Engineer: The target is the antitoxin SocA-like Panacea domain-containing protein from Bombiscardovia coagulans.

Target sequence: MIMIVDVAAYILRMCGTMTTMKLEKLVFYSQAQSLVSRSQPLFEADFEAWRSGPVSPELFALHKGQFLIYDGDLTTHGILKGEECTIMDMVCQSLSPLSGNTLSSKVCSEAPWKTTRHNLNPDATCHTIISKTLMKNYYTNHPIMVDSNS

Starting minibinder: DDFEKIVEEVLSLIKKLNMSDDTREEFKKIFEENQEGDNSDEDLFDLLFKIEKLFNEADFPNIDKLFEKLKR

Backbone model:
């Protein structure tokens, strides 16, 4: 199983420079899509329901102190498989045109983040893990990649 | 520290964009607010959200695409 940094580095290589906020959201949605498509996570690291959306503390530790993050900024560990790359390609193609702010607003309106925060005030600190079961169940019924109307 | 790194990076970007005095003052206000508080990891991530929002509001939407070439 690859590490979260391997997914993040692939996204940077394929999508180019982005804000660290946007990177966290694209990695989150890539994990969610893998759970939907394959019933398997891409990586073991968890996401917590922070005030501004899902954040992985493991990934955050690698980019804290940066606003922008560039291809090559992250040191990878594992070798990606074709199926893993296909998932990340689809997620990035659909979502990378959106800003980090837009992605944060999107994910904060969705049940995995909202349910994990339960009744907390918007300003409250939250370190509660967003469960993979909740992610899989919600996004199975609310596809991450939504077709445009023709 | 991490807060100072973010501030230094963003000030460099603001300079490259030659932003208005009003916009620069909005950034300074946000930095001053965070300077006075504890900068937990969640506070730092909230700061990043606010910074991106200010860039978007100052007519620089998709700041990431804009700065990909400027840093190099």
């Amino acid at each position: 199983m690859i590490m979260i940094v391997d997914v993040a580095a692939y996204i940077l290589r394929m999508c180019g420079t982005m804000t660290t906020m946007k990177l966290e959201k694209l990695v989150f949605y890539s994990q969610a899509q893998s759970l939907v498509s394959r019933s398997q996570p891409l990586f073991e690291a968890d996401f917590e329901a922070w005030r501004s959306g899902p954040v992985s503390p493991e990934l955050f530790a690698l980019h804290k102190g940066q606003f922008l993050i560039y291809d090559g900024d992250l040191t990878t560990h594992g070798i990606l498989k074709g199926e893993e790359c296909t998932i990340m390609d689809m997620v990035c193609q659909s979502l990378s045109p959106l800003s980090g702010n837009t992605l944060s607003s999107k994910v904060c309106s969705e049940a995995p983040w909202k349910t994990t925060r339960h009744n907390l005030n918007p300003d409250a600190t939250c370190h509660t893990i967003i469960s993979k079961t909740l992610m899989k169940n919600y996004y199975t019924n609310h596809p991450i990649m939504v077709d445009s109307n023709s | 520290d991490d807060f100072e790194k973010i501030v230094e990076e963003v000030l460099s970007l603001i300079k490259k964009l030659n932003m208005s005095d009003d916009t620069r003052e909005e950034f300074k206000k946000i930095f001053e607010e965070n300077q006075e508080g504890d900068n937990s990891d969640e506070d730092l991530f909230d700061l990043l959200f606010k910074i991106e929002k200010l860039f978007n509001e100052a007519d620089f939407p998709n700041i990431d695409k804009l700065f990909e070439k400027l840093k190099r």

Analyst: All the structures and binding effects here come from computation rather than measurement.

Engineer: The first design pairs L44W and N56T in the binder's third helix. Leu44 only grazes target Phe60 and Lys64, while Asn56 hydrogen-bonds to target Asn101. Is the pair predicted to harm binding?

Analyst: Yes, it is, so the starting design remains the current lead. Trp44 rests against target Phe60, Lys64 and Gly65, but Thr56 loses the hydrogen bond, and binder Asp2 loses its salt bridge to Lys64. The bulky ring may crowd that patch, or threonine may be too short; either mutation could be responsible.

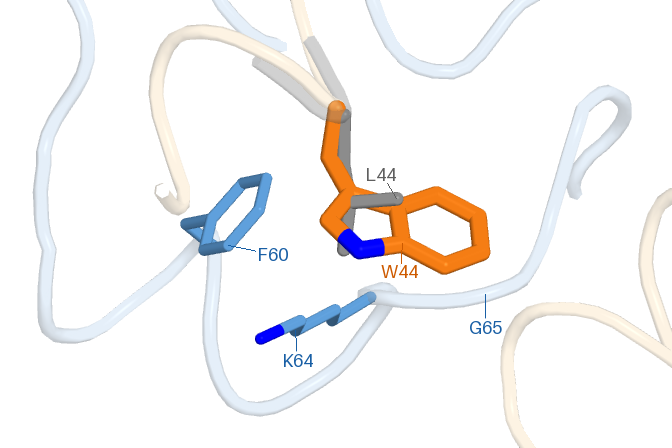
L44W beside target Phe60, Lys64 and Gly65, with the old side chain gray, the new one orange and target residues blue. Only one of the repeated predictions is pictured each time, with dashes for its possible hydrogen bonds; only those that persist from model to model count as bonds in the text.

Engineer: In the fourth helix, binder Glu68 lies against target Thr17. Should I expect E68L to leave binding intact, or change it?

Analyst: Expect a change for the better, making this the current lead. Leu68 packs against target Gly16, and the backbone of binder Leu70 gains a hydrogen bond to Thr17. Binder Asp41 and Leu44 also settle against target Lys64. An acid is probably a poor match for the uncharged stretch around Gly16.

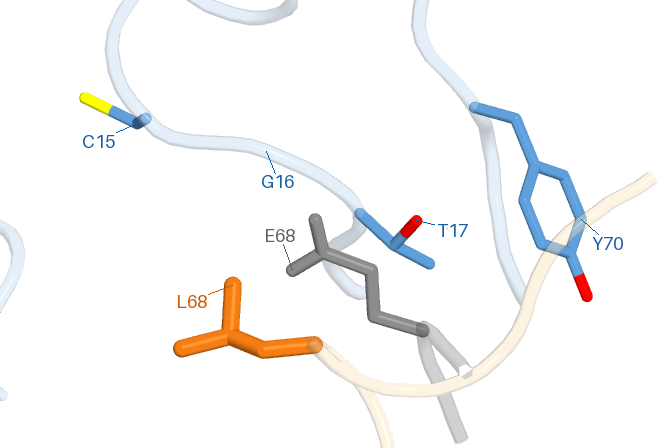
E68L with target Cys15, Gly16, Thr17 and Tyr70.

Engineer: Binder Asp2, in the first helix, contacts target Lys64 and Gly65 and forms a salt bridge with the lysine. Is D2E predicted to be better, worse or a tie?

Analyst: A tie, so it is not kept. Glu2 touches the same residues without the salt bridge, which suggests that this charge pair contributes little.

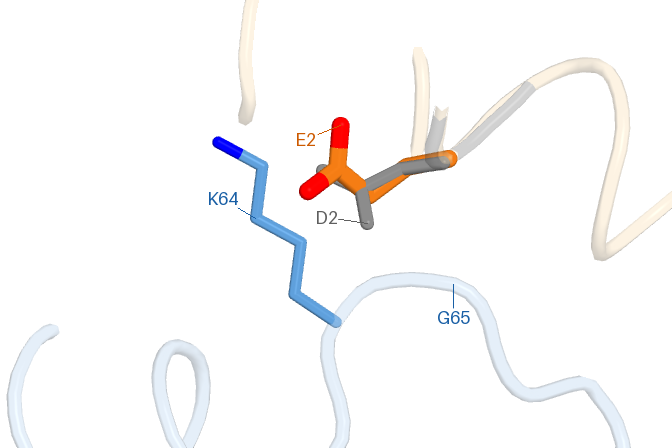
D2E with target Lys64 and Gly65.

Engineer: Binder Leu70, in the tail loop, has that backbone hydrogen bond to target Thr17. Which way does predicted affinity move with L70I?

Analyst: It stays put, and Leu70 is retained. Ile70 loses the bond and only brushes target Tyr70, while binder Leu68 picks up contact with Thr17. Another large hydrophobic side chain seems to serve about equally well.

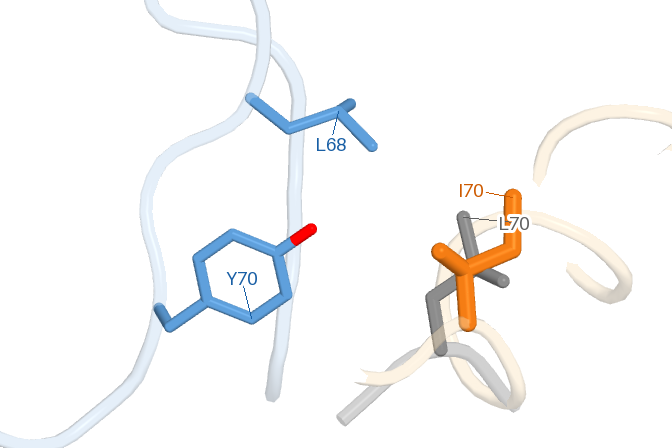
L70I with target Leu68 and Tyr70.

Engineer: Binder Leu44 now contacts target Lys64, and binder Leu68 contacts target Gly16. Do L44I and L68V together do anything to modelled binding?

Analyst: Not really, and neither is carried forward. Ile44 moves its contact to target Phe60, and the shorter Val68 hardly reaches target Cys15 and Thr17. Unless the effects cancel, the benefit at position 68 may owe more to removing glutamate than to leucine's exact fit.

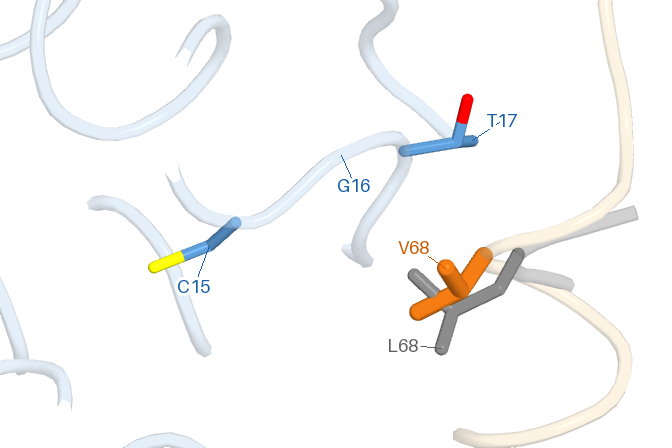
L68V with target Cys15, Gly16 and Thr17.

Engineer: The binder's last residue, Arg72, lies against target Tyr70 and forms a salt bridge with target Asp73. Is R72Y predicted to be deleterious?

Analyst: Yes, so arginine stays. Tyr72 finds no lasting contact, binder Leu70 loses its bond to target Thr17, and binder Phe67 slips off target Thr19 and Phe67. Tyrosine cannot replace the charge pair, which probably helps pin down this whole end of the binder.

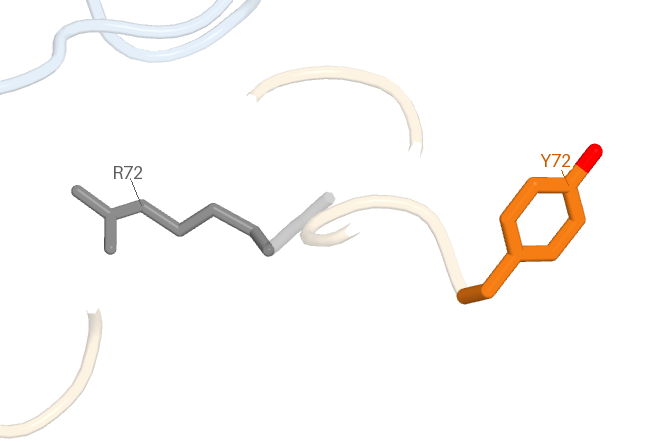
R72Y, with the old binder overlaid on the new pose and no target residue near enough to draw.

Engineer: Take D2W with D43W. Binder Asp2 contacts target Gly65 and pairs with Lys64, while Asp43, in the third helix, pairs with target Arg51. Should I expect binding to hold or change?

Analyst: Expect it to hold, leaving the current lead in place. Trp2 still lies against Lys64 and Gly65, and Trp43 just skims Arg51. Both salt bridges go without a net cost, perhaps because they are exposed to water and other binder acids still engage those target residues.

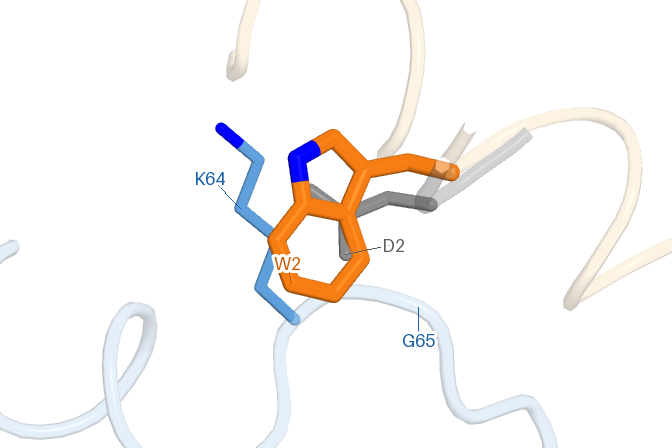
D2W with target Lys64 and Gly65.

Engineer: Binder Leu48, in the third helix, packs against target Phe67, and binder Leu68 against target Gly16. How would you tag the prediction for L48I with L68R: better, worse or tie?

Analyst: Better, and both mutations enter the current lead. Ile48 keeps the Phe67 contact, while Arg68 reaches target Cys15 as well as Gly16, despite the like charge of target Lys22 nearby. Binder Phe45 adds contacts with target Thr20 and His63, and binder Glu52 gains a hydrogen bond to the backbone of target Asn101. Isoleucine may reseat the third helix, or arginine's long chain may cover more surface; their shares cannot be separated.

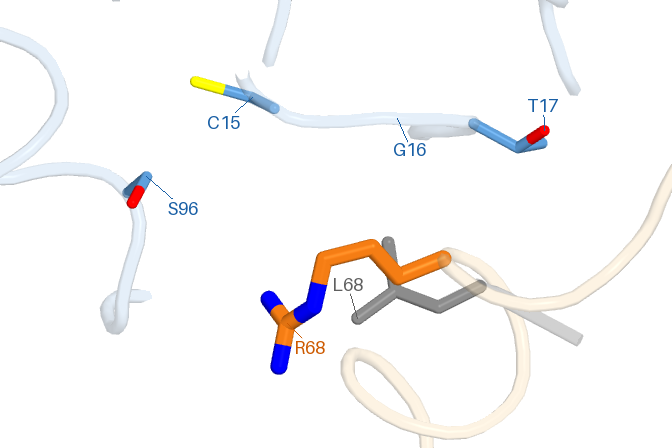
L68R with target Cys15, Gly16, Thr17 and Ser96.

Engineer: Binder Pro61 sits in the loop before the fourth helix and has no persistent target contact. In which direction does computed affinity go with P61E?

Analyst: Sharply downward, so proline stays. The binder shifts on the target, Glu61 only grazes target Leu68 and Tyr70, and binder Asp2 loses hold of target Lys64 and Gly65. Proline restricts the backbone, so it may set the loop's shape and thereby position the helices, though the contacts alone do not establish that.

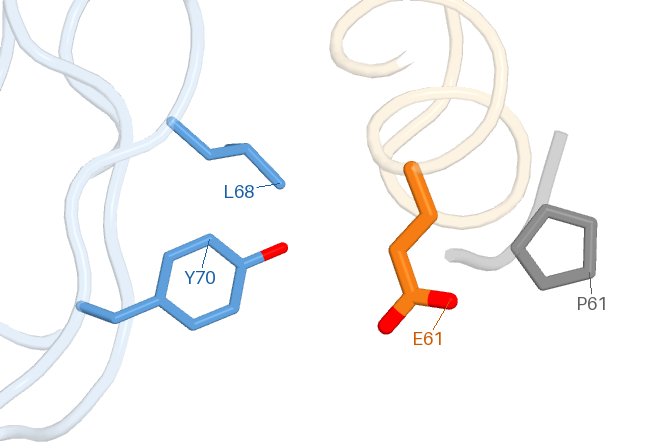
P61E near target Leu68 and Tyr70, with the old binder overlaid on the new pose.

Engineer: Now E9R with E52P. Binder Glu9, in the first helix, touches target Phe67 and hydrogen-bonds to the backbone of Phe67 and Leu68. Glu52, in the third, also touches Phe67 and bonds to target Thr19 and the backbone of Gly100 and Asn101. Does this pair do anything to predicted binding?

Analyst: Yes, it weakens it greatly, and both are dropped. The binder is displaced, Arg9 has no stable contact, and Pro52 keeps only Phe67. Arginine cannot accept hydrogen bonds as a carboxylate does, and proline both removes the polar group and tends to kink a helix. Either mutation could plausibly account for much of the loss.

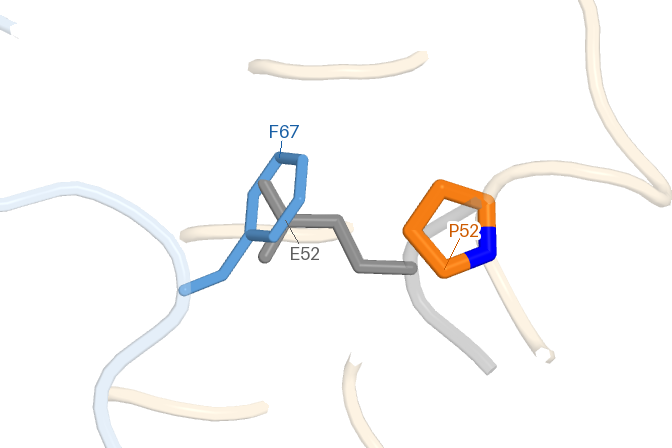
E52P near target Phe67, with the old binder overlaid on the new pose.

Engineer: The binder's own Phe67, in the fourth helix, packs against target Thr19, Phe67 and Leu68. Would F67L be detrimental in the predictions?

Analyst: Yes, and the current lead stands. Binder Leu67 makes no sustained contact, and binder Leu70 loses its bond to target Thr17. Leucine is hydrophobic too, but apparently lacks the reach and flat face that let the ring span this patch.

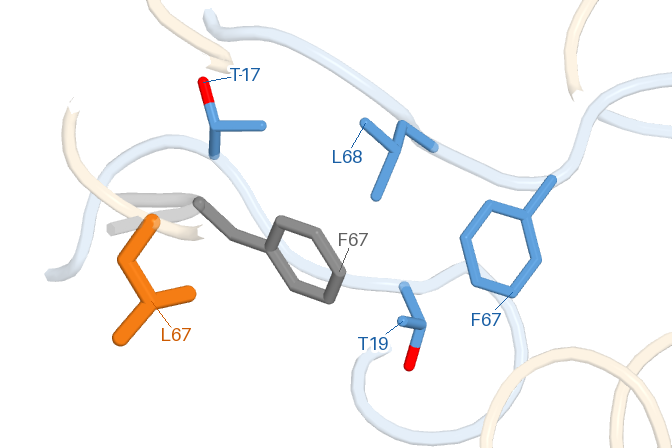
F67L with target Thr17, Thr19, Phe67 and Leu68.

Engineer: Back at binder Leu70, whose backbone bonds to target Thr17, should I expect L70A to preserve binding or alter it?

Analyst: Expect it to alter binding for the worse, so leucine stays. Ala70 is out of contact, and binder Phe67 loses target Thr19. Isoleucine also gave up the hydrogen bond yet tied, so side-chain bulk is the likelier requirement, perhaps to brace the tail and the neighbouring ring.

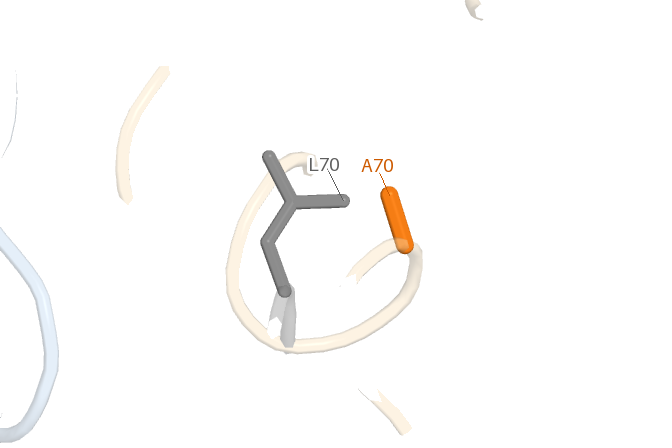
L70A, with the old binder overlaid on the new pose and no target residue within drawing range.

Engineer: Binder Lys53, in the third helix, hydrogen-bonds through its backbone to target Asn101. Is the forecast for K53N better, worse or a tie?

Analyst: A tie, and it is not adopted. Asn53 makes the same bond, presumably because a main-chain interaction depends little on the side chain.

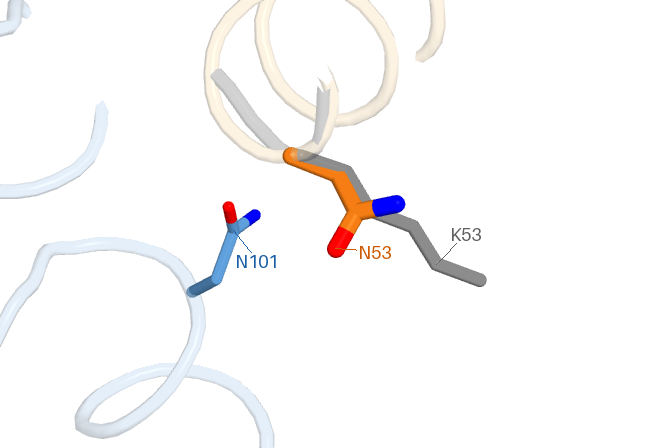
K53N with target Asn101.

Engineer: Binder Glu42, near the start of the third helix, contacts target Trp50, Arg51 and Thr125, with a salt bridge to Arg51 and a hydrogen bond to its backbone. Where does E42P take predicted affinity?

Analyst: Nowhere much, so glutamate stays. Pro42 gives up those bonds but packs against target Trp50 and His127, and binder Phe49 gains contact with target Ser52. Proline is often tolerated in a helix's first turn, and the new packing may offset the lost polar contacts.

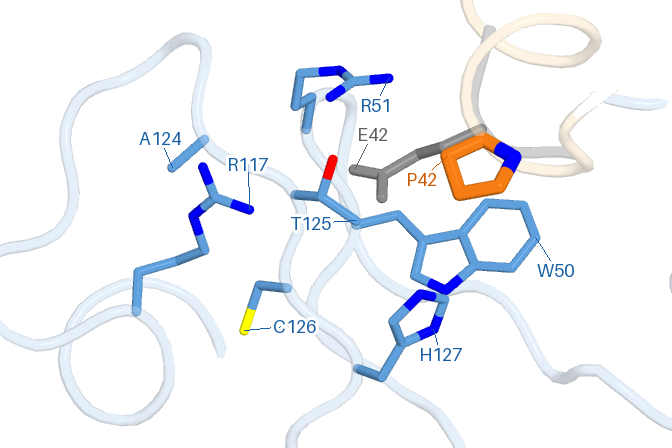
E42P among target residues including Trp50, Arg51, Thr125 and His127.

Engineer: Binder Asp64, in the fourth helix, forms a salt bridge with target Lys22 and touches target Ser99. Does D64N affect modelled binding at all?

Analyst: Not appreciably, so the current lead is unchanged. The similarly sized Asn64 keeps the Ser99 contact without the salt bridge, suggesting that the charge is dispensable.

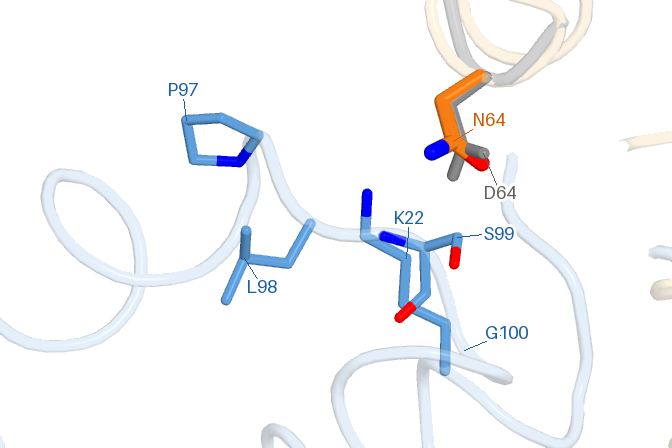
D64N with target Lys22, Pro97, Leu98, Ser99 and Gly100.

Engineer: Suppose E42P comes with K71R. Binder Glu42 has its contacts with target Trp50, Arg51 and Thr125, while Lys71, in the tail, only brushes target Tyr70. Is that combination expected to hurt binding?

Analyst: No, it is predicted to be neutral, and neither mutation is kept. Pro42 again meets Trp50 and His127, and Arg71 is as marginal a contact as lysine was. Since E42P alone also tied, swapping one positive side chain for another seems to add little.

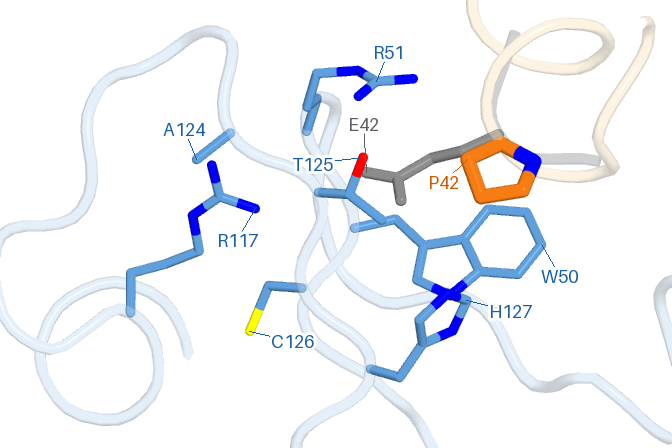
E42P in the double mutant, with target residues including Trp50, Arg51, Thr125 and His127.

Engineer: Which design is best overall, and what does this target want?

Analyst: The best carries L48I and E68R relative to the start, with position 68 changed by way of leucine. It is predicted to bind far better than the starting design, and its modelled interface is confident.

Final sequence: DDFEKIVEEVLSLIKKLNMSDDTREEFKKIFEENQEGDNSDEDLFDLIFKIEKLFNEADFPNIDKLFRKLKR

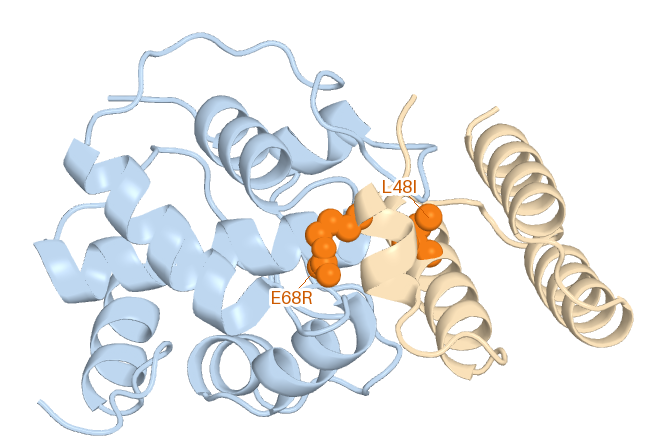
The final complex, with the target pale blue, the binder pale orange and side chains that differ from the start as orange spheres.

Analyst: The predictions favor a hydrophobic surround for target Phe67, supplied by binder Val10, Leu13, Ile48, Ile51, Phe55 and an aromatic ring at position 67. Binder Phe45 and Phe49 cover the region around target Met21, though neither is mutated here. The polar anchors appear to be binder Glu9 and Glu52, which bond to the target backbone, and perhaps Asn56, although each is only changed alongside another mutation.

At the binder's far end, the predictions favor proline at 61, arginine or a hydrophobic residue over glutamate at 68, a bulky hydrophobic side chain at 70, and arginine at 72 facing target Asp73. The charges at binder positions 2, 42, 43, 53 and 64 look replaceable. The changes to avoid are shrinking 67 or 70, putting glutamate at 61 or tyrosine at 72, and combining L44W with N56T or E9R with E52P.